Target, 3-hydroxyacyl-ACP dehydratase from a Cyclobacteriaceae bacterium: MTAIENLIPQRAPMIMIDDLVVASADKAVTKYRVKKNNVFLTDNGYFNESGLVENIAQTAAAQAGYMAHVNGISPAVGFIAAINALEVYDLPCVNSTVETTVTVTNRVFDVVIIEGTVEQNEKLLCRCKMKIFIKPG

Starting binder, a 116-residue nanobody: EVQLVESGGGLVQAGGSLRLSCAASGSIFNVFNTGWYRQAPGKQRVVVASIIVAGYTSYSNSVKGRFTISRDNAKNTVYLQMNSLKPEDTAVYYCWLRNFPYGYYWGQGTQVTVSS

Backbone model:
Amino acid sequence: MTAIENLIPQRAPMIMIDDLVVASADKAVTKYRVKKNNVFLTDNGYFNESGLVENIAQTAAAQAGYMAHVNGISPAVGFIAAINALEVYDLPCVNSTVETTVTVTNRVFDVVIIEGTVEQNEKLLCRCKMKIFIKPG
Amino acid sequence: EVQLVESGGGLVQAGGSLRLSCAASGSIFNVFNTGWYRQAPGKQRVVVASIIVAGYTSYSNSVKGRFTISRDNAKNTVYLQMNSLKPEDTAVYYCWLRNFPYGYYWGQGTQVTVSS
Repeated sequence: MTAIENLIPQRAPMIMIDDLVVASADKAVTKYRVKKNNVFLTDNGYFNESGLVENIAQTAAAQAGYMAHVNGISPAVGFIAAINALEVYDLPCVNSTVETTVTVTNRVFDVVIIEGTVEQNEKLLCRCKMKIFIKPG
Repeated sequence: EVQLVESGGGLVQAGGSLRLSCAASGSIFNVFNTGWYRQAPGKQRVVVASIIVAGYTSYSNSVKGRFTISRDNAKNTVYLQMNSLKPEDTAVYYCWLRNFPYGYYWGQGTQVTVSS
């Protein structure tokens, strides 16, 4: 897989994904080990809700970046217009690894609807839906 | 370009209150994630409070029930109301603003000192 630095513009300390392990037009999976210096780490060592949402958003961005790369086209710029149905069941602790799945559930004109989930040890930690507007190039 | 300016810090006695403000200057745009960090002397920077989107808020356990984050979208301003302050809350407080797809901004910080 292409290194994350080539798929998303974020750099330390704002990188919330380590590896893109699955990528297709309608699905992507990433892994991330929660870093000790993460900007969304609470004082008792948990990766908070803002971090989980950023991890999902970066997984969607990595999917789009990878698909543009393999198709030989310029990456489109997407805007998160809405985050809906956010449910957080548990927070991962520092040094633990999470697996995040993004699935494209709908495409209507310049809008893409994705569903994101974050799991750890086959336990669901978080889910939400994102509405993404694609900026015309 | 977005610039963030924090204000409202200062010296306060334990048990007192402060309200921090973070005004965003520049273009108006969608913000999906914003909040406050703090860094005490010799300690790592830690997240204190966040607004994710649509009013979903999150607090670290050490401030839950005492601090309240809010935002005024018309003024592009994020607030942190800090009540029942403790000496352990002494830190430089930084606001941050995340705007998709690439924007991540934070301010220069405002000092909060809580005397015992």

The site spans a target helix carrying Glu49, Ser50, Val53 and Glu54, a strand from Val77 to Ile83, and nearby loops. The binder's CDRs cover the helix and strand, while its framework meets the loop around target Phe40 to Asp43. Numbering is sequential along each chain, not by an antibody scheme. All structures and binding effects here are computed rather than measured, and may be mistaken.

Round 1. Could S50P, in CDR2, strengthen the binder's hold on the target?

Prediction: No, it likely weakens binding greatly. Binder Ser50 hydrogen-bonds to target Asn48 and Ser50, and with proline no reliable complex emerges. Proline has no hydroxyl and restricts the backbone, either of which could explain the loss.

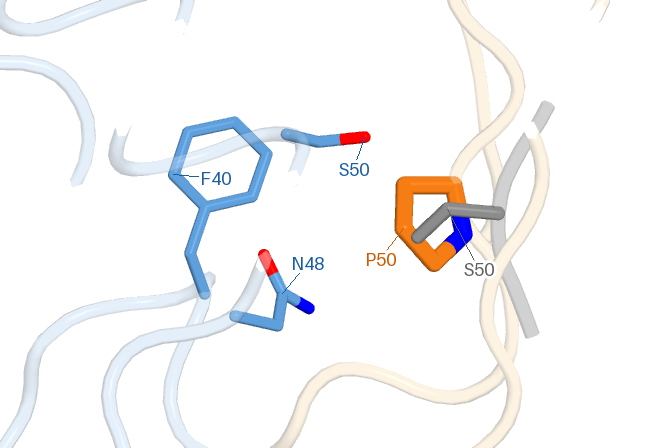
S50P beside target Phe40, Asn48 and Ser50, with the old side chain gray, the new one orange and target residues blue. Here and below, any dashes link polar atoms that lie close in one sampled model; some don't hold up in repeat predictions, and the text doesn't count them.

Round 2. Is complex formation favoured or disfavoured by P101H, in CDR3?

Prediction: Strongly disfavoured. Binder Pro101 rests against target Val77 and Phe79, and its backbone hydrogen-bonds to Gln10. The histidine variant cannot be placed with confidence, perhaps because the larger ring fits poorly beside the strand.

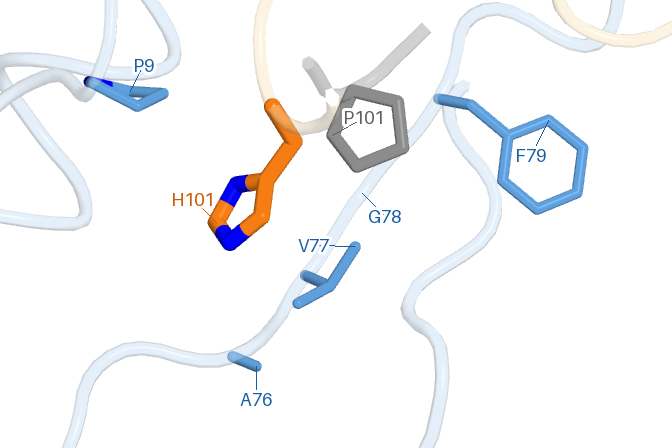
P101H near target Pro9, Val77 and Phe79.

Round 3. If the best design so far acquires N33M, in CDR1, which way does binding move?

Prediction: Upward, most likely. Binder Asn33 hydrogen-bonds to the side chain and backbone of target Ser50. Methionine gives up those bonds and lies against both Ser50 and Val53 of the target helix. The added nonpolar contact seems to outweigh their loss, and that of the bond from binder Pro101 to target Gln10. N33M is carried forward.

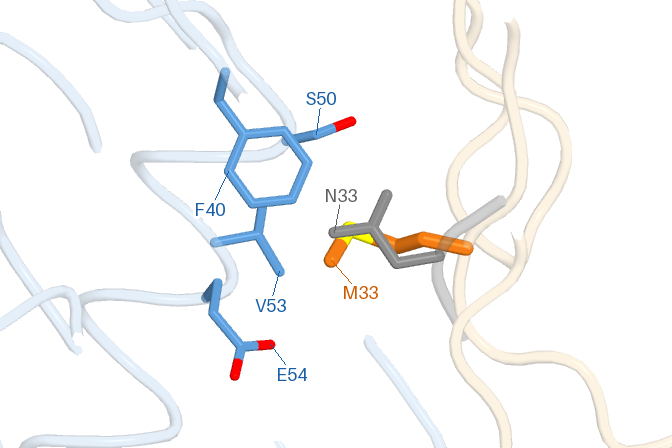
N33M among target Phe40, Ser50, Val53 and Glu54.

Round 4. Is there any binding penalty from Y56H, in CDR2?

Prediction: None to speak of, and no bonus either. Histidine touches target Glu49 and Leu86 just as tyrosine does, suggesting that either ring can cover this patch. The binder keeps Tyr56.

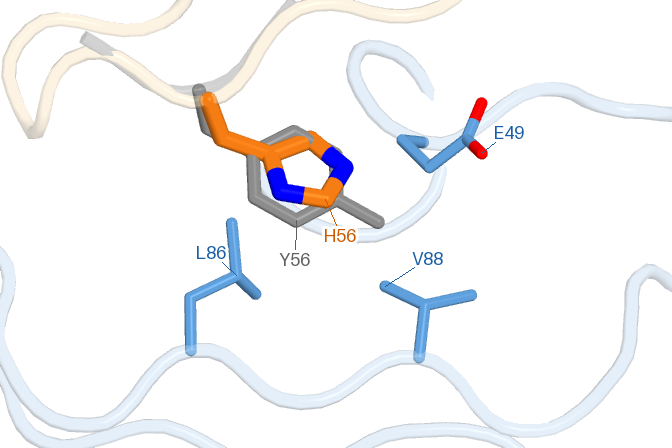
Y56H beside target Glu49, Leu86 and Val88.

Round 5. Does R98P, in CDR3, improve, impair or maintain binding?

Prediction: It likely impairs binding severely. Binder Arg98 forms a salt bridge with target Glu54, whereas proline makes no lasting contact. Binder Val53 also leaves target Ile83, and new contacts elsewhere with target Phe40, Ser50 and Val88 do not compensate. The missing charge pair is a plausible cause, though proline may also distort the loop.

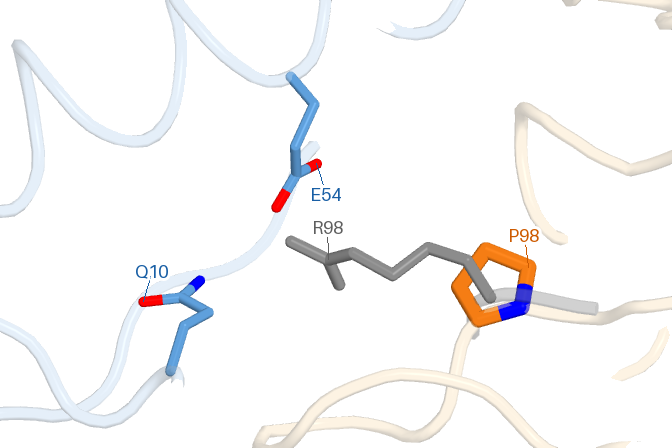
R98P with target Gln10 and Glu54.

Round 6. If we introduce F32L/I52Y/S58D, across CDR1 and CDR2, should we expect the binder to improve?

Prediction: No, expect a steep decline. Binder Phe32 sits on a hydrophobic patch of target Val53, Ile80 and Ile83. Binder Ile52 meets target Glu49 and Val53, and binder Ser58 also meets Glu49. The variant has no trustworthy bound structure. Leucine may underfill the patch, tyrosine may crowd the helix and aspartate may repel Glu49, but this round cannot separate them.

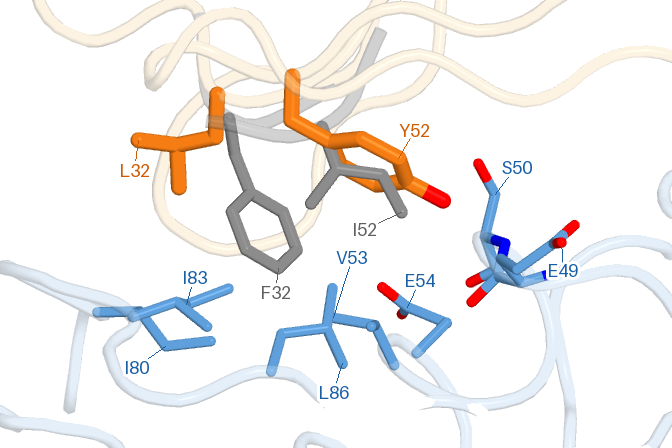
I52Y and F32L, overlaid on the earlier design's pose, near target Glu49, Val53, Ile80 and Ile83.

Round 7. Could S58K boost binding to the target?

Prediction: No, it likely reduces binding sharply. Binder Ser58 lies against target Glu49, so a positive charge might seem a natural partner, yet the lysine variant finds no convincing placement. The contacts do not explain why. A nearby opposite charge does not guarantee a salt bridge.

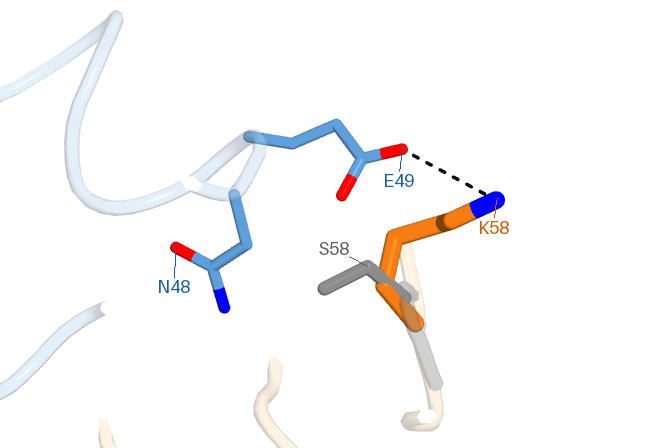
S58K beside target Asn48 and Glu49.

Round 8. Does S50T/S58G/F100L, across CDR2 and CDR3, favour or disfavour complex formation?

Prediction: It disfavours it. The hydrogen bond from binder position 50 shifts from target Ser50 to Asn48, and Gly58 only grazes target Glu49. Leu100 keeps target Phe79 but loses the Ile80 contact that phenylalanine makes. Thinner packing may be responsible, though no single substitution can be blamed.

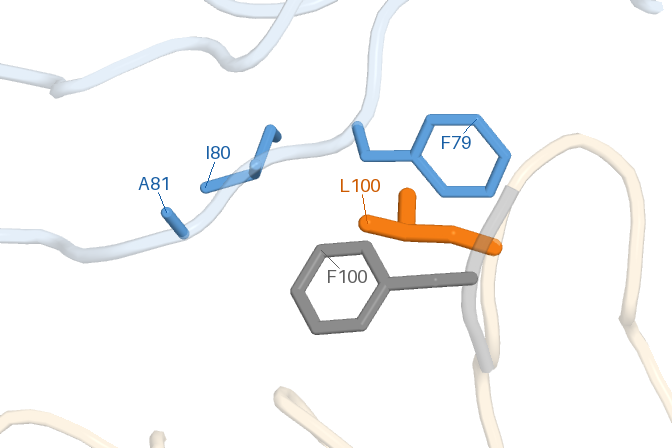
F100L beside target Phe79, Ile80 and Ala81.

Round 9. Suppose the best design so far acquires F100T: in which direction does binding move?

Prediction: Most likely upward. Binder Phe100 leans on target Phe79 and Ile80. Threonine keeps the Phe79 contact and hydrogen-bonds to the Ile80 backbone. Binder Phe32, Pro101 and Tyr102 also gain contacts with target Ala57, Phe79 and Gln10, respectively. A strand's exposed backbone offers polar partners, which may make a hydroxyl more useful here than bulk. F100T joins N33M.

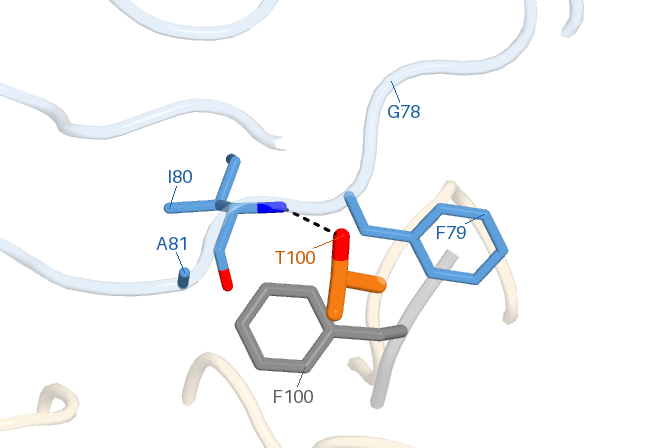
F100T along target Gly78, Phe79, Ile80 and Ala81.

Round 10. Does Y104F, in CDR3, carry any binding penalty?

Prediction: No appreciable penalty, and no bonus. Both rings rest on target Met14, so the hydroxyl appears dispensable. The substitution is not adopted in this round.

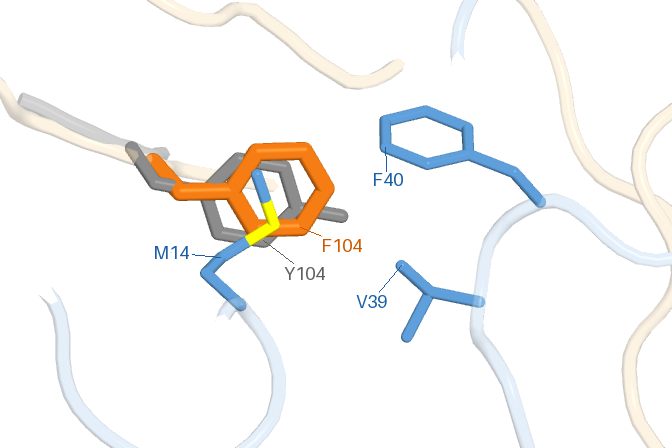
Y104F near target Met14, Val39 and Phe40.

Round 11. Would Y56R/S58F/Y104K improve, impair or maintain binding?

Prediction: It likely impairs it. Binder Arg56 trades ring packing on target Leu86 for a hydrogen bond to its backbone, and Phe58 reaches Leu86 as well as Glu49. Lys104 loses target Met14. Binder Phe32 also parts from target Val53 and Ala57, and binder Val47 from target Leu41. The lost hydrophobic contacts probably outweigh the additions, but the individual effects are unresolved.

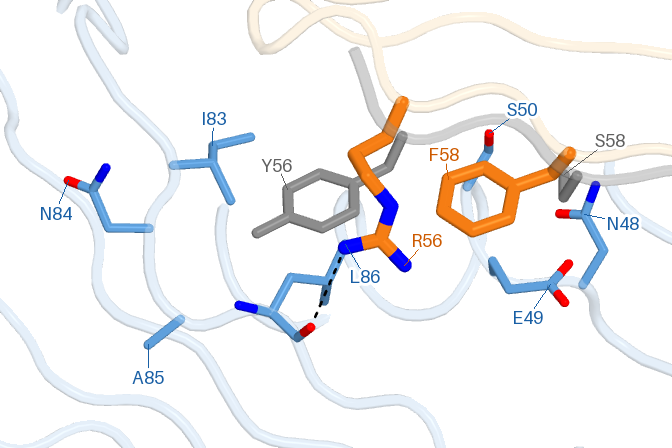
Y56R and S58F near target Asn48, Glu49 and Leu86.

Round 12. Should we expect improvement if I52Y is introduced alone?

Prediction: No, expect a large decline. Tyrosine keeps target Glu49 and hydrogen-bonds to the side chain and backbone of target Ser50, but gives up isoleucine's contact with target Val53. Binder Ser50 loses its bond to target Asn48, and binder Phe32 its contact with target Ala57. New hydrogen bonds apparently cannot make up for a poor fit against the helix.

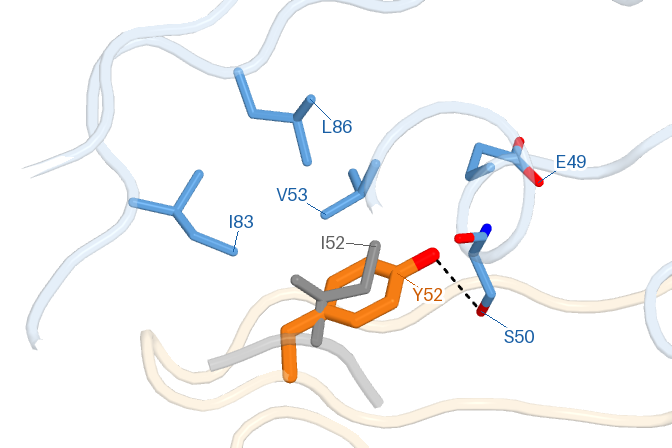
I52Y among target Glu49, Ser50, Val53 and Ile83.

Round 13. Could V53I/P101D/Y104F, across CDR2 and CDR3, tighten binding?

Prediction: Yes, it likely does. Binder Ile53 retains target Ile83 and Phe104 retains target Met14, while Asp101 keeps target Phe79 but not Val77. Binder Thr100 now bonds to the target Ile80 backbone through its own backbone instead of its side chain, and binder Phe32 loses target Ala57. The strand-like pairing may account for the gain. Y104F alone is about neutral, but no one substitution can take the credit. All three are carried forward.

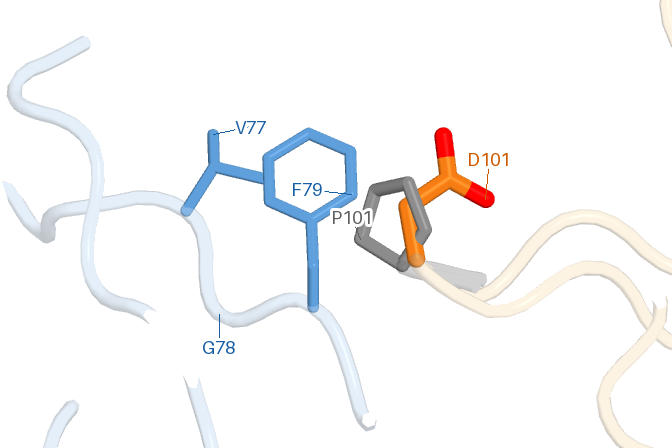
P101D beside target Val77, Gly78 and Phe79.

Round 14. Is complex formation favoured or disfavoured by I52L?

Prediction: Neither; it is about unchanged. Binder Ile52 now touches target Glu49, Val53 and Ile83, whereas leucine keeps only Val53. This suggests that nonpolar contact with target Val53 matters most of the three. Ile52 stays.

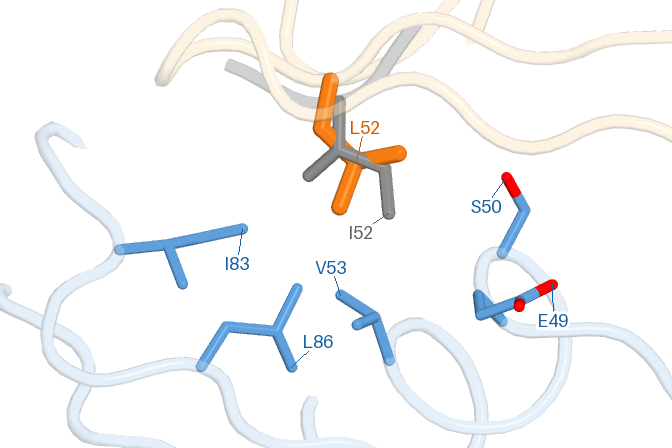
I52L near target Glu49, Val53 and Ile83.

Round 15. Which way would binding move if the best design so far acquired I52S?

Prediction: Far downward, most likely. Serine loses target Glu49 and Val53 and scarcely reaches Ile83, and a new hydrogen bond from binder Ser60 to target Asp43 does not offset this. Serine is probably too small and polar to fill the space. Like tyrosine, and unlike leucine, it fails to cover target Val53.

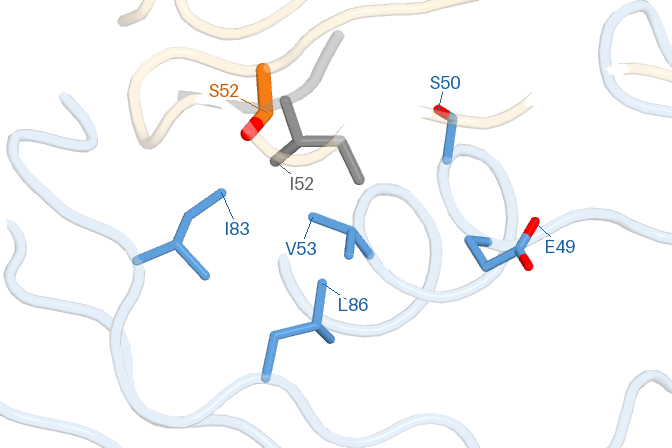
I52S near target Glu49, Val53 and Ile83.

Round 16. Is there a binding penalty from F29P, in CDR1?

Prediction: Essentially none, and no bonus either. Neither residue makes a persistent contact with the target, which may be why proline is tolerated here. The binder keeps Phe29.

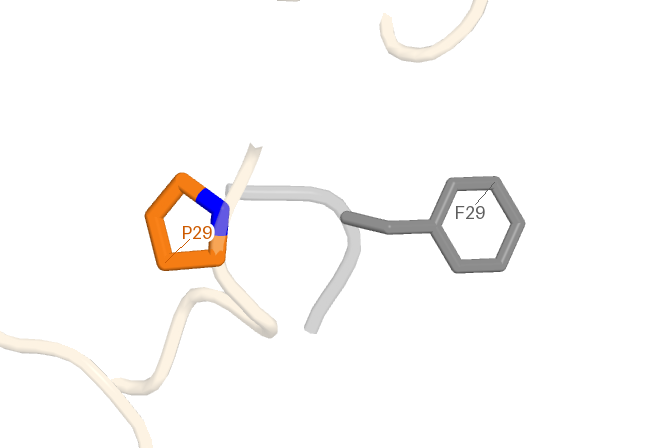
F29P, with the old binder overlaid on the new pose and no target residue close enough to draw.

The best design overall carries N33M/V53I/F100T/P101D/Y104F. It is predicted to bind far better than the start, with a confidently modelled interface.

Its sequence: EVQLVESGGGLVQAGGSLRLSCAASGSIFNVFMTGWYRQAPGKQRVVVASIIIAGYTSYSNSVKGRFTISRDNAKNTVYLQMNSLKPEDTAVYYCWLRNTDYGFYWGQGTQVTVSS

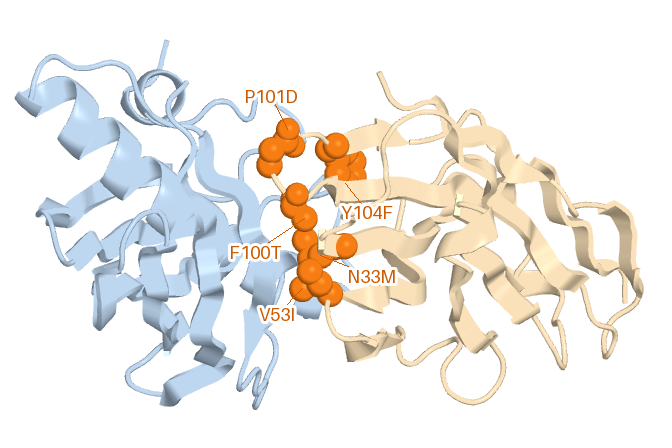
The whole final complex, with the target pale blue, the binder pale orange and side chains that differ from the start as orange spheres.

Against the target helix, the predictions favour nonpolar side chains around Val53: methionine at binder position 33 and isoleucine or leucine at 52, alongside Phe32, which is never varied alone. They also favour keeping two polar contacts, binder Arg98 with target Glu54 and binder Ser50 with target Ser50. Along the strand, they favour threonine at binder position 100, hydrogen-bonded to the target Ile80 backbone. Binder Ile53 and Asp101, on target Ile83 and Phe79, are supported only as part of a combination.

Toward the edges, either ring tried serves at binder position 56, on target Leu86, and at 104, on target Met14. The framework adds contacts that no round tests, including binder Arg38 with target Asp43 and binder Val47 along target Phe40 to Thr42. In the binder, the predictions argue against proline at 50 or 98, tyrosine or serine at 52, lysine at 58 and histidine at 101.